Fitting a helical minibinder to an acidic site on A7TQS6

A hydrophobic patch bordered by carboxylates poses a double problem: a binder must cover the nonpolar side chains while leaving the nearby charges paired or hydrated. The protein with UniProt accession A7TQS6 presented such a site, spread over strands, helices and loops, to a minibinder of 100 residues.

Target sequence: MNEDGSVCNKILIAFQDNDQIANLKESVLGEVFRLDKANTNHDENIIKGLTWSTKYYEVRYDLYVDTFDDFEEWCKDLISSEYDDLREVLSGIIVIDSYTMEKDKIDQNKLLGQLGSVLQDKFFVFMNTNKDISQDVIDELNDDNSMQLTSDSGNSVEIINYHNVSNLKLNQYNEKIGFERVREIIDTCEWSGGHRVQTVEAKADSTDVDLESVFNRLKEARLKYLEIEDEDEREQFALEISNEFAEFLQ

Starting binder: MSTEELMEELQRLYEEAMSTDDPEKFRELLERMLELAQEAMEQVPEGLSEEERERYRRAMERLIKFIQRAIDAVDNGDLKRARRLLMWIEILMDLYHRLF

Folding the sequences together gives this model.
Amino acid sequence: MNEDGSVCNKILIAFQDNDQIANLKESVLGEVFRLDKANTNHDENIIKGLTWSTKYYEVRYDLYVDTFDDFEEWCKDLISSEYDDLREVLSGIIVIDSYTMEKDKIDQNKLLGQLGSVLQDKFFVFMNTNKDISQDVIDELNDDNSMQLTSDSGNSVEIINYHNVSNLKLNQYNEKIGFERVREIIDTCEWSGGHRVQTVEAKADSTDVDLESVFNRLKEARLKYLEIEDEDEREQFALEISNEFAEFLQ
Amino acid sequence: MSTEELMEELQRLYEEAMSTDDPEKFRELLERMLELAQEAMEQVPEGLSEEERERYRRAMERLIKFIQRAIDAVDNGDLKRARRLLMWIEILMDLYHRLF
């Protein structure tokens, strides 16, 4: 492994500390990160040297597993300027907690918006464990959150139900849900140091997008992004690239 | 001690702190980490631009603050919180490994 390029990709996953946390860790780490119980001590806070693999590329990353008692206190820490350097090194954040719809919900949803506003090119997922919130409500929340992200270069939270009560694979808009949606978000996030995966079948498949061109485009986009001095132009460039690659990876 | 040697020693102390169950030993390791971080703050690496030098100082101040919070948590009997703060300390140390 080339440590000269060092593993700089980091994902933070954080669980609310409750009596189901062991089951939630086993399920989420297994389904999203393919970390089975036999090969992984799920009590570890830091799991280094993992590989994220797709049909098109592989990257190395470290997984940081946090727990918290109070989402508000945890979230305010991450928003604060003391955590600027920590946020900058993350590829994204996954939070597992119960989403609250009423009464004190303004504080939770406001905090999600605030954290998203400081996570520029980082993915932000809230995995909701509250069984009483239907997929249609989740879809409306995500639409509202996305529409409120206008002039800032932040990223909106995507709320994803942990429980699939209706046993469906797609929502009303034909979009992936559940663990498959989480994996799709990670598949398309802004990684560093990605390596294109070549297989005999991929080389022979004429229906695939030109994978080498896609990875070269990604590398060129990253270099150009770093060279752009004007922040407005940089943000517009990042949005164009994100949309371009989302189209290729669906 | 050079900055690189200080960061390497910080990493060794961190790993020992993660592996011990003895609260008194754990606190001693955190105090040694604090001393090294304070020393590293005073020994700014050569060859840094003024911007990089200021970023280094802010980073070391943050590392020191997190270590102090972990020591305070141990003193308050909250070892669970102290160990969670170690995760943030590790991220900062890993970042500095890449920068300096």

All structures and outcomes here were computed, and none was checked by experiment.

In the starting model, the binder's fourth helix laid Met87, Trp88, Ile91, Leu92 and Leu95 across a surface that included target Ile46, Tyr64, Tyr83, Leu86 and Val89. Its third helix added Phe66, along with basic residues facing target Glu82 and Asp85. Each candidate was made from, and compared with, the best design so far, called the reference.

The first candidate combined the binder swaps M18R, R55S, F66M and R98Q, and it was superior by the score. Arg18, on the first helix, formed a salt bridge with target Glu44 and a hydrogen bond to Asn45, where methionine had found no lasting partner. Met66 kept target Tyr83 but lost Leu86, position 98 moved from target Cys8 to Met1, and position 55 stayed out of contact. The new charge pair was a plausible benefit, although no swap was tested separately. This candidate became the reference.

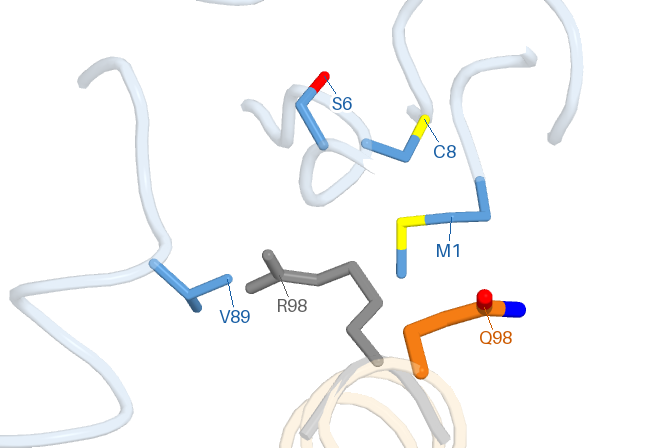
R98Q near target Met1, Ser6, Cys8 and Val89, with the old side chain gray, the new one orange and target residues blue. Each close-up shows one of several predicted models, with close polar atoms joined by dashes; a bond that most other predictions lack is treated as absent in the text.

Restoring phenylalanine with M66F left predicted affinity about the same. The ring reached target Glu82 and Leu86 as well as Tyr83, but binder Arg18 lost its polar links to the target. Wider packing at position 66 thus brought no net advantage, and the reference kept methionine.

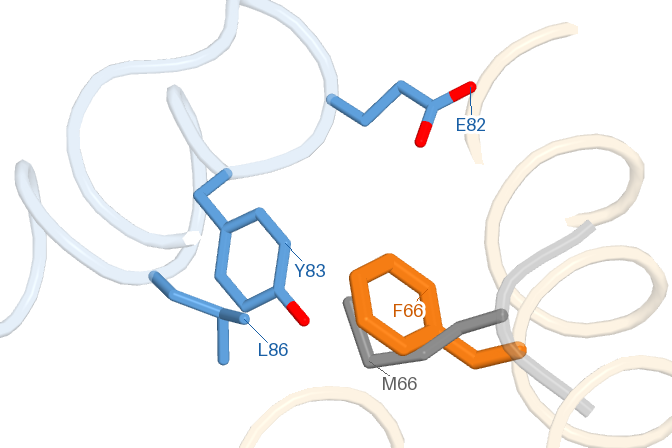
M66F beside target Glu82, Tyr83 and Leu86.

With K80R and L95I, both on the fourth helix, predicted affinity decreased. Arg80 paired with target Asp17 and Asp69, as lysine had. Ile95 still touched target Val89 but exchanged nonpolar Val7 for charged Asp85, perhaps a poorer neighbor for a hydrocarbon side chain. Binder Arg81 also lost its salt bridge to target Glu73. The cost could not be assigned to either swap, and the pair was discarded.

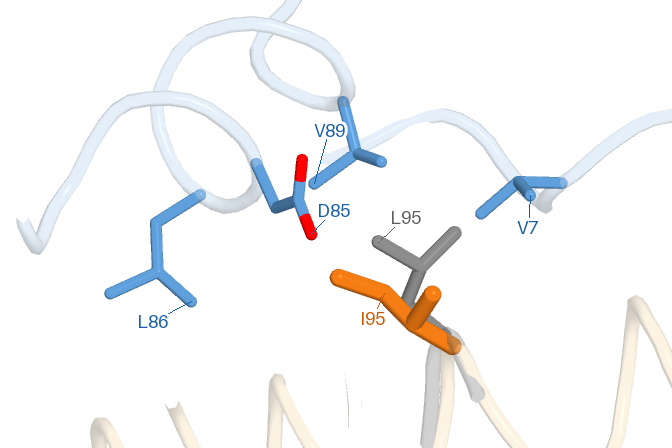
L95I among target Val7, Asp85, Leu86 and Val89.

The candidate bearing L85V and Q98W was probably inferior by the score. Shortening binder residue 85 removed its contact with target Tyr83. Near the end of the same helix, Trp98 spread over target Met1, Gly5, Ser6 and Val7, where glutamine had touched only Met1. Packing against a possibly mobile chain end may have been poor compensation for leaving the aromatic ring. The reference stood.

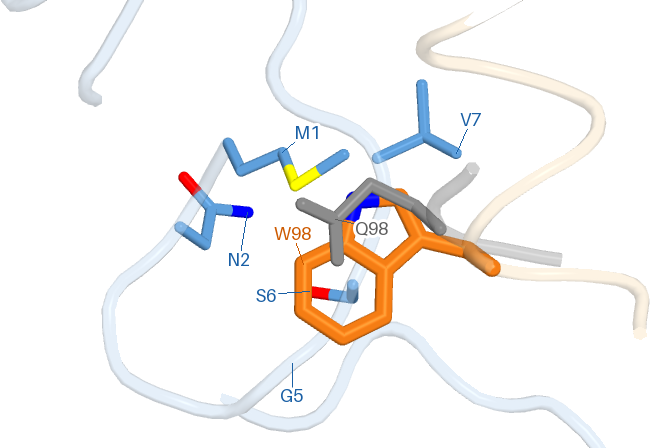
Q98W with target Met1, Asn2, Gly5, Ser6 and Val7.

Next came M66F, K80R and D94E together, and predicted affinity increased. Phe66 regained target Leu86, and Arg80 lay against target Asp17 and Thr67 while preserving the salt bridges at that position. On the fourth helix, Glu94 kept the aspartate's pairing with target Lys10 and Lys48, and remained near the like charge of Asp62. Longer by a methylene group, it also reached target Val7 and hydrogen-bonded to the backbone of Cys8. Since M66F had been neutral alone and K80R had appeared in an inferior candidate, that reach was an attractive explanation, but D94E was never isolated. All three swaps entered the reference.

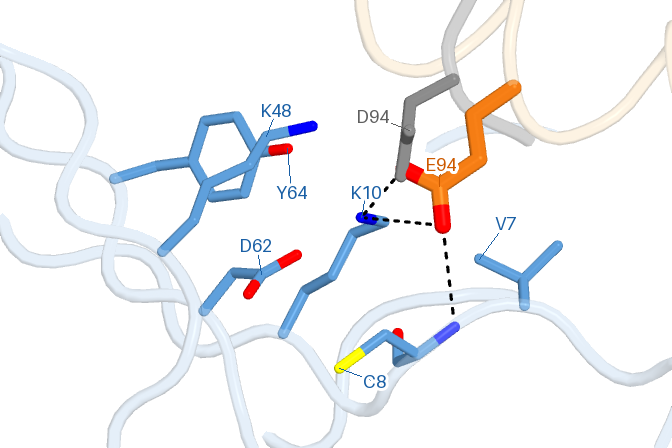
D94E among target Val7, Cys8, Lys10, Lys48, Asp62 and Tyr64.

Pairing S49D with I91L gave a candidate that was inferior by the score. Binder loop residue 49 had no stable target contact in either form. Leu91, in the middle of the binding helix, retained target Lys10, Tyr64 and Leu86 and added Val89. Elsewhere, binder Arg18, Arg80 and Arg84 lost contacts with target Ile46, Thr67 and Trp74, respectively. Altered branching in the center may have disturbed the fit at the rim. The pair was set aside.

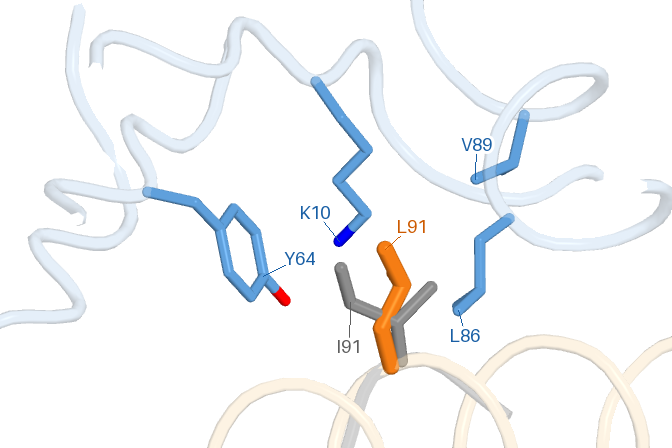
I91L against target Lys10, Tyr64, Leu86 and Val89.

The single swap Y96H made no appreciable difference to the score. Tyrosine at this fourth-helix position had hydrogen-bonded to target Asp85, whereas histidine made no persistent contact. Binder Arg58 gained a salt bridge to the same aspartate, possibly offsetting the loss. Tyr96 was retained.

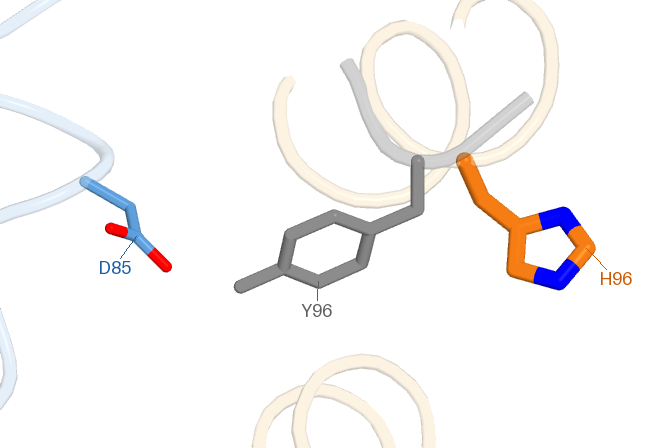
Y96H next to target Asp85.

When S49D was tested alone, predicted affinity was essentially unchanged. The loop residue again stayed clear of the target, and the swap was not adopted. This suggested that the earlier decrease had come from I91L, or from the combination, in that sequence background.

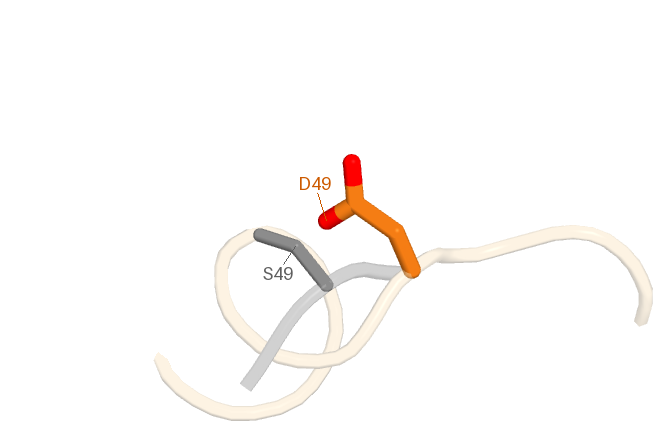
S49D, with no target residue near enough to be drawn.

A candidate carrying L48E, I91L and L95I proved superior by the score. Leu91 again added target Val89. Ile95, a helical turn away, kept target Val7 and Val89 and traded Asp85 for Leu86, gaining more uniformly nonpolar surroundings. Binder loop residue 48 had no steady partner on the target before or after. Both helix swaps had previously appeared in inferior candidates, so their shapes may have complemented each other when combined. An indirect effect of Glu48 could not be excluded, however. All three were carried forward in the new reference.

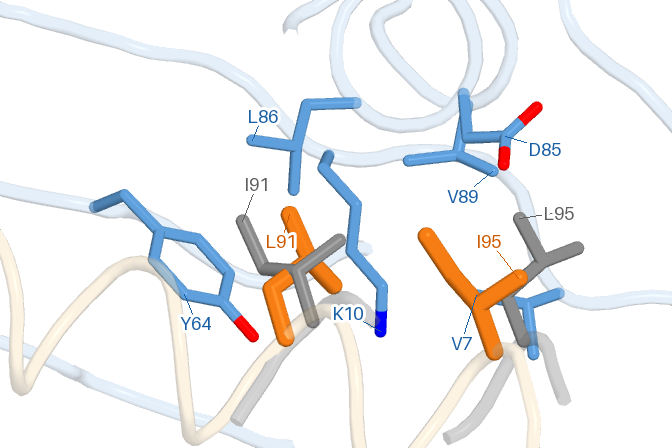
I91L and L95I with target Val7, Lys10, Tyr64, Asp85, Leu86 and Val89.

Predicted affinity held level after R18Y. The binder gave up its salt bridge to target Glu44 for a hydrogen bond from tyrosine to the backbone of target Asn45. One polar interaction apparently substituted for another at this loop, and the reference kept arginine.

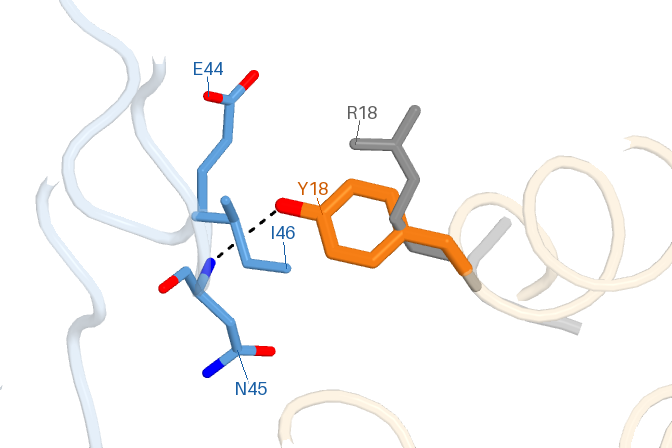
R18Y beside target Glu44, Asn45 and Ile46.

Combining R18Y with Q43L and L85Y produced a rough tie with the reference. Tyr18 lacked the arginine's salt bridge and only grazed target residues 44 to 46. Tyr85, like the leucine before it, brushed target Tyr83, and it also lightly met Asp77. Binder loop residue 43 remained out of contact. New links from binder Arg83 and Arg84 to target Glu44 may have balanced the losses. None of these swaps was kept.

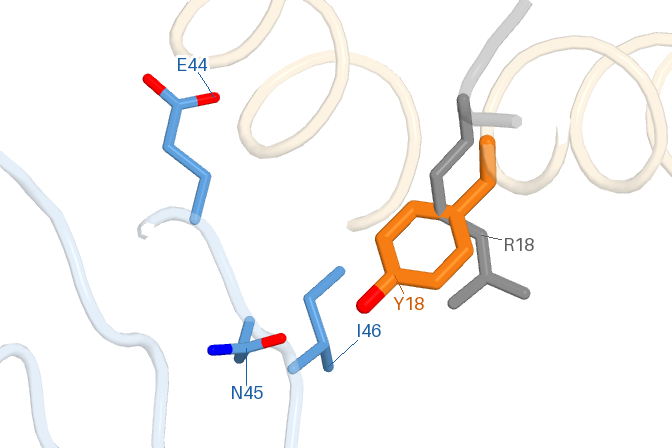
R18Y and the target loop residues Glu44, Asn45 and Ile46.

With M87F, predicted affinity decreased sharply. Methionine on the fourth helix had fitted against target Asn45, Ile46, Tyr64 and Asp66. Phenylalanine touched all of these plus Leu12 and Val65, but binder Arg80 lost its packing with target Thr67, and binder Arg81 its salt bridge to target Asp77. The contacts alone did not explain so large a penalty. A rigid ring may have strained a space to which flexible methionine could adapt. The swap was rejected.

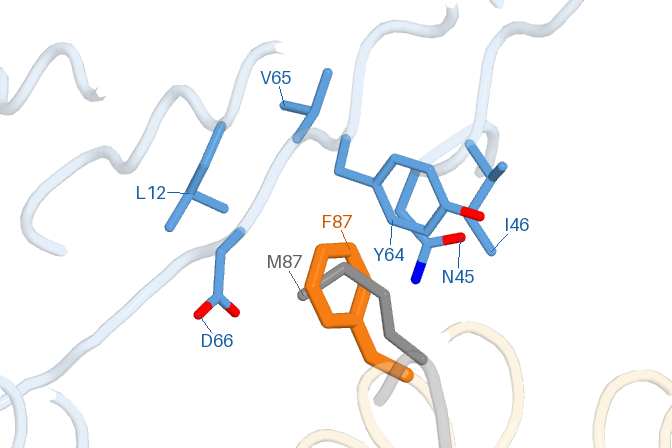
M87F among target Leu12, Asn45, Ile46, Tyr64, Val65 and Asp66.

The E52L candidate scored about as well as the reference. Neither side chain at this third-helix position engaged the target. Neighboring binder Glu51 gained a hydrogen bond to the backbone of target Glu229, but this also brought like charges together. Glu52 stayed.

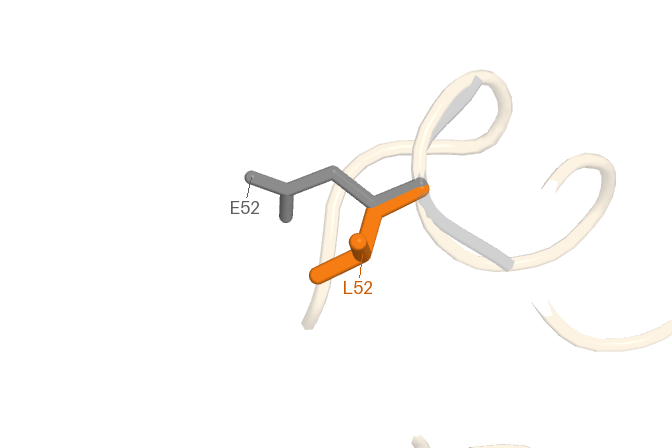
E52L, with the old binder laid onto the new pose and no target residue close enough to be drawn.

Introducing Y14W and R18Y on the first helix left predicted affinity much as it was. Trp14 rested on target Ile46, which tyrosine had only skimmed, and Tyr18 replaced the salt bridge to target Glu44 with hydrogen bonds to the backbone of Asn45 and Ile46. Binder Arg62 and Lys65 meanwhile lost some contact with target Glu82, so gains at one edge may have been canceled at another. The reference was unchanged.

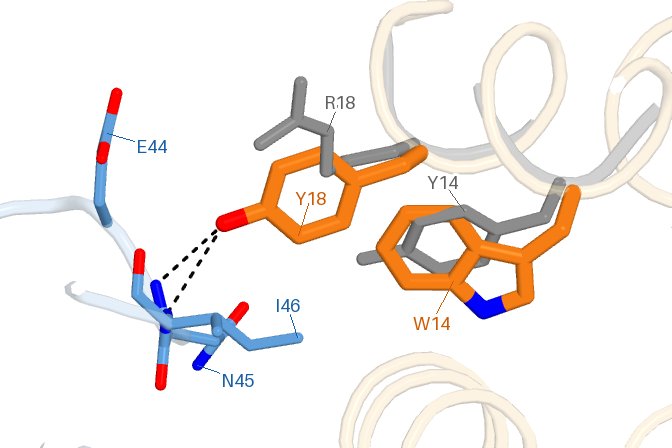
Y14W and R18Y near target Glu44, Asn45 and Ile46.

The best design overall was therefore the ninth candidate, which carried M18R, L48E, R55S, K80R, I91L, D94E, L95I and R98Q, with Phe66 restored. It was far superior to the starting binder by the score, and its interface was predicted with confidence.

Final binder: MSTEELMEELQRLYEEARSTDDPEKFRELLERMLELAQEAMEQVPEGESEEERESYRRAMERLIKFIQRAIDAVDNGDLRRARRLLMWIELLMEIYHQLF

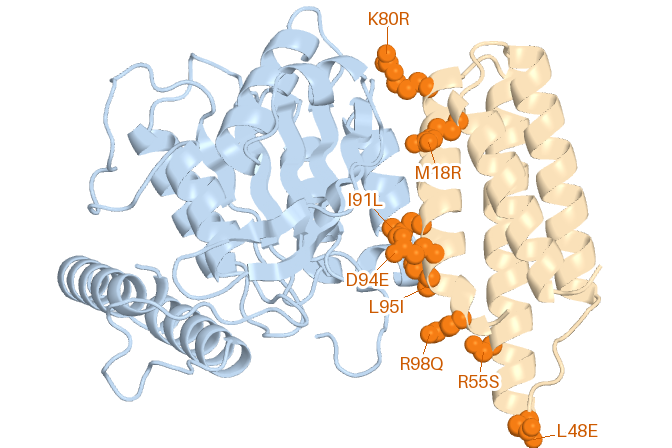
The whole final complex, with the target pale blue, the binder pale orange and side chains that differ from the start as orange spheres.

For this target, the predictions favored a nonpolar helical face made of binder Met87, Trp88, Leu91, Leu92 and Ile95, covering the patch around target Tyr64, Tyr83, Leu86 and Val89, with phenylalanine or methionine alongside at position 66. Around it they favored complementary charges: basic side chains at binder positions 62, 65, 69, 80, 81 and 84 for the acidic rim, and glutamates at 90 and 94 for target Lys48, with Glu94 also reaching Lys10. Binder position 18 accepted arginine or tyrosine, while single swaps away from the interface offered nothing. The models argued against phenylalanine in place of the flexible methionine at 87, against taking Leu91 without its accompanying swaps and, less firmly, against valine at 85 combined with tryptophan at 98.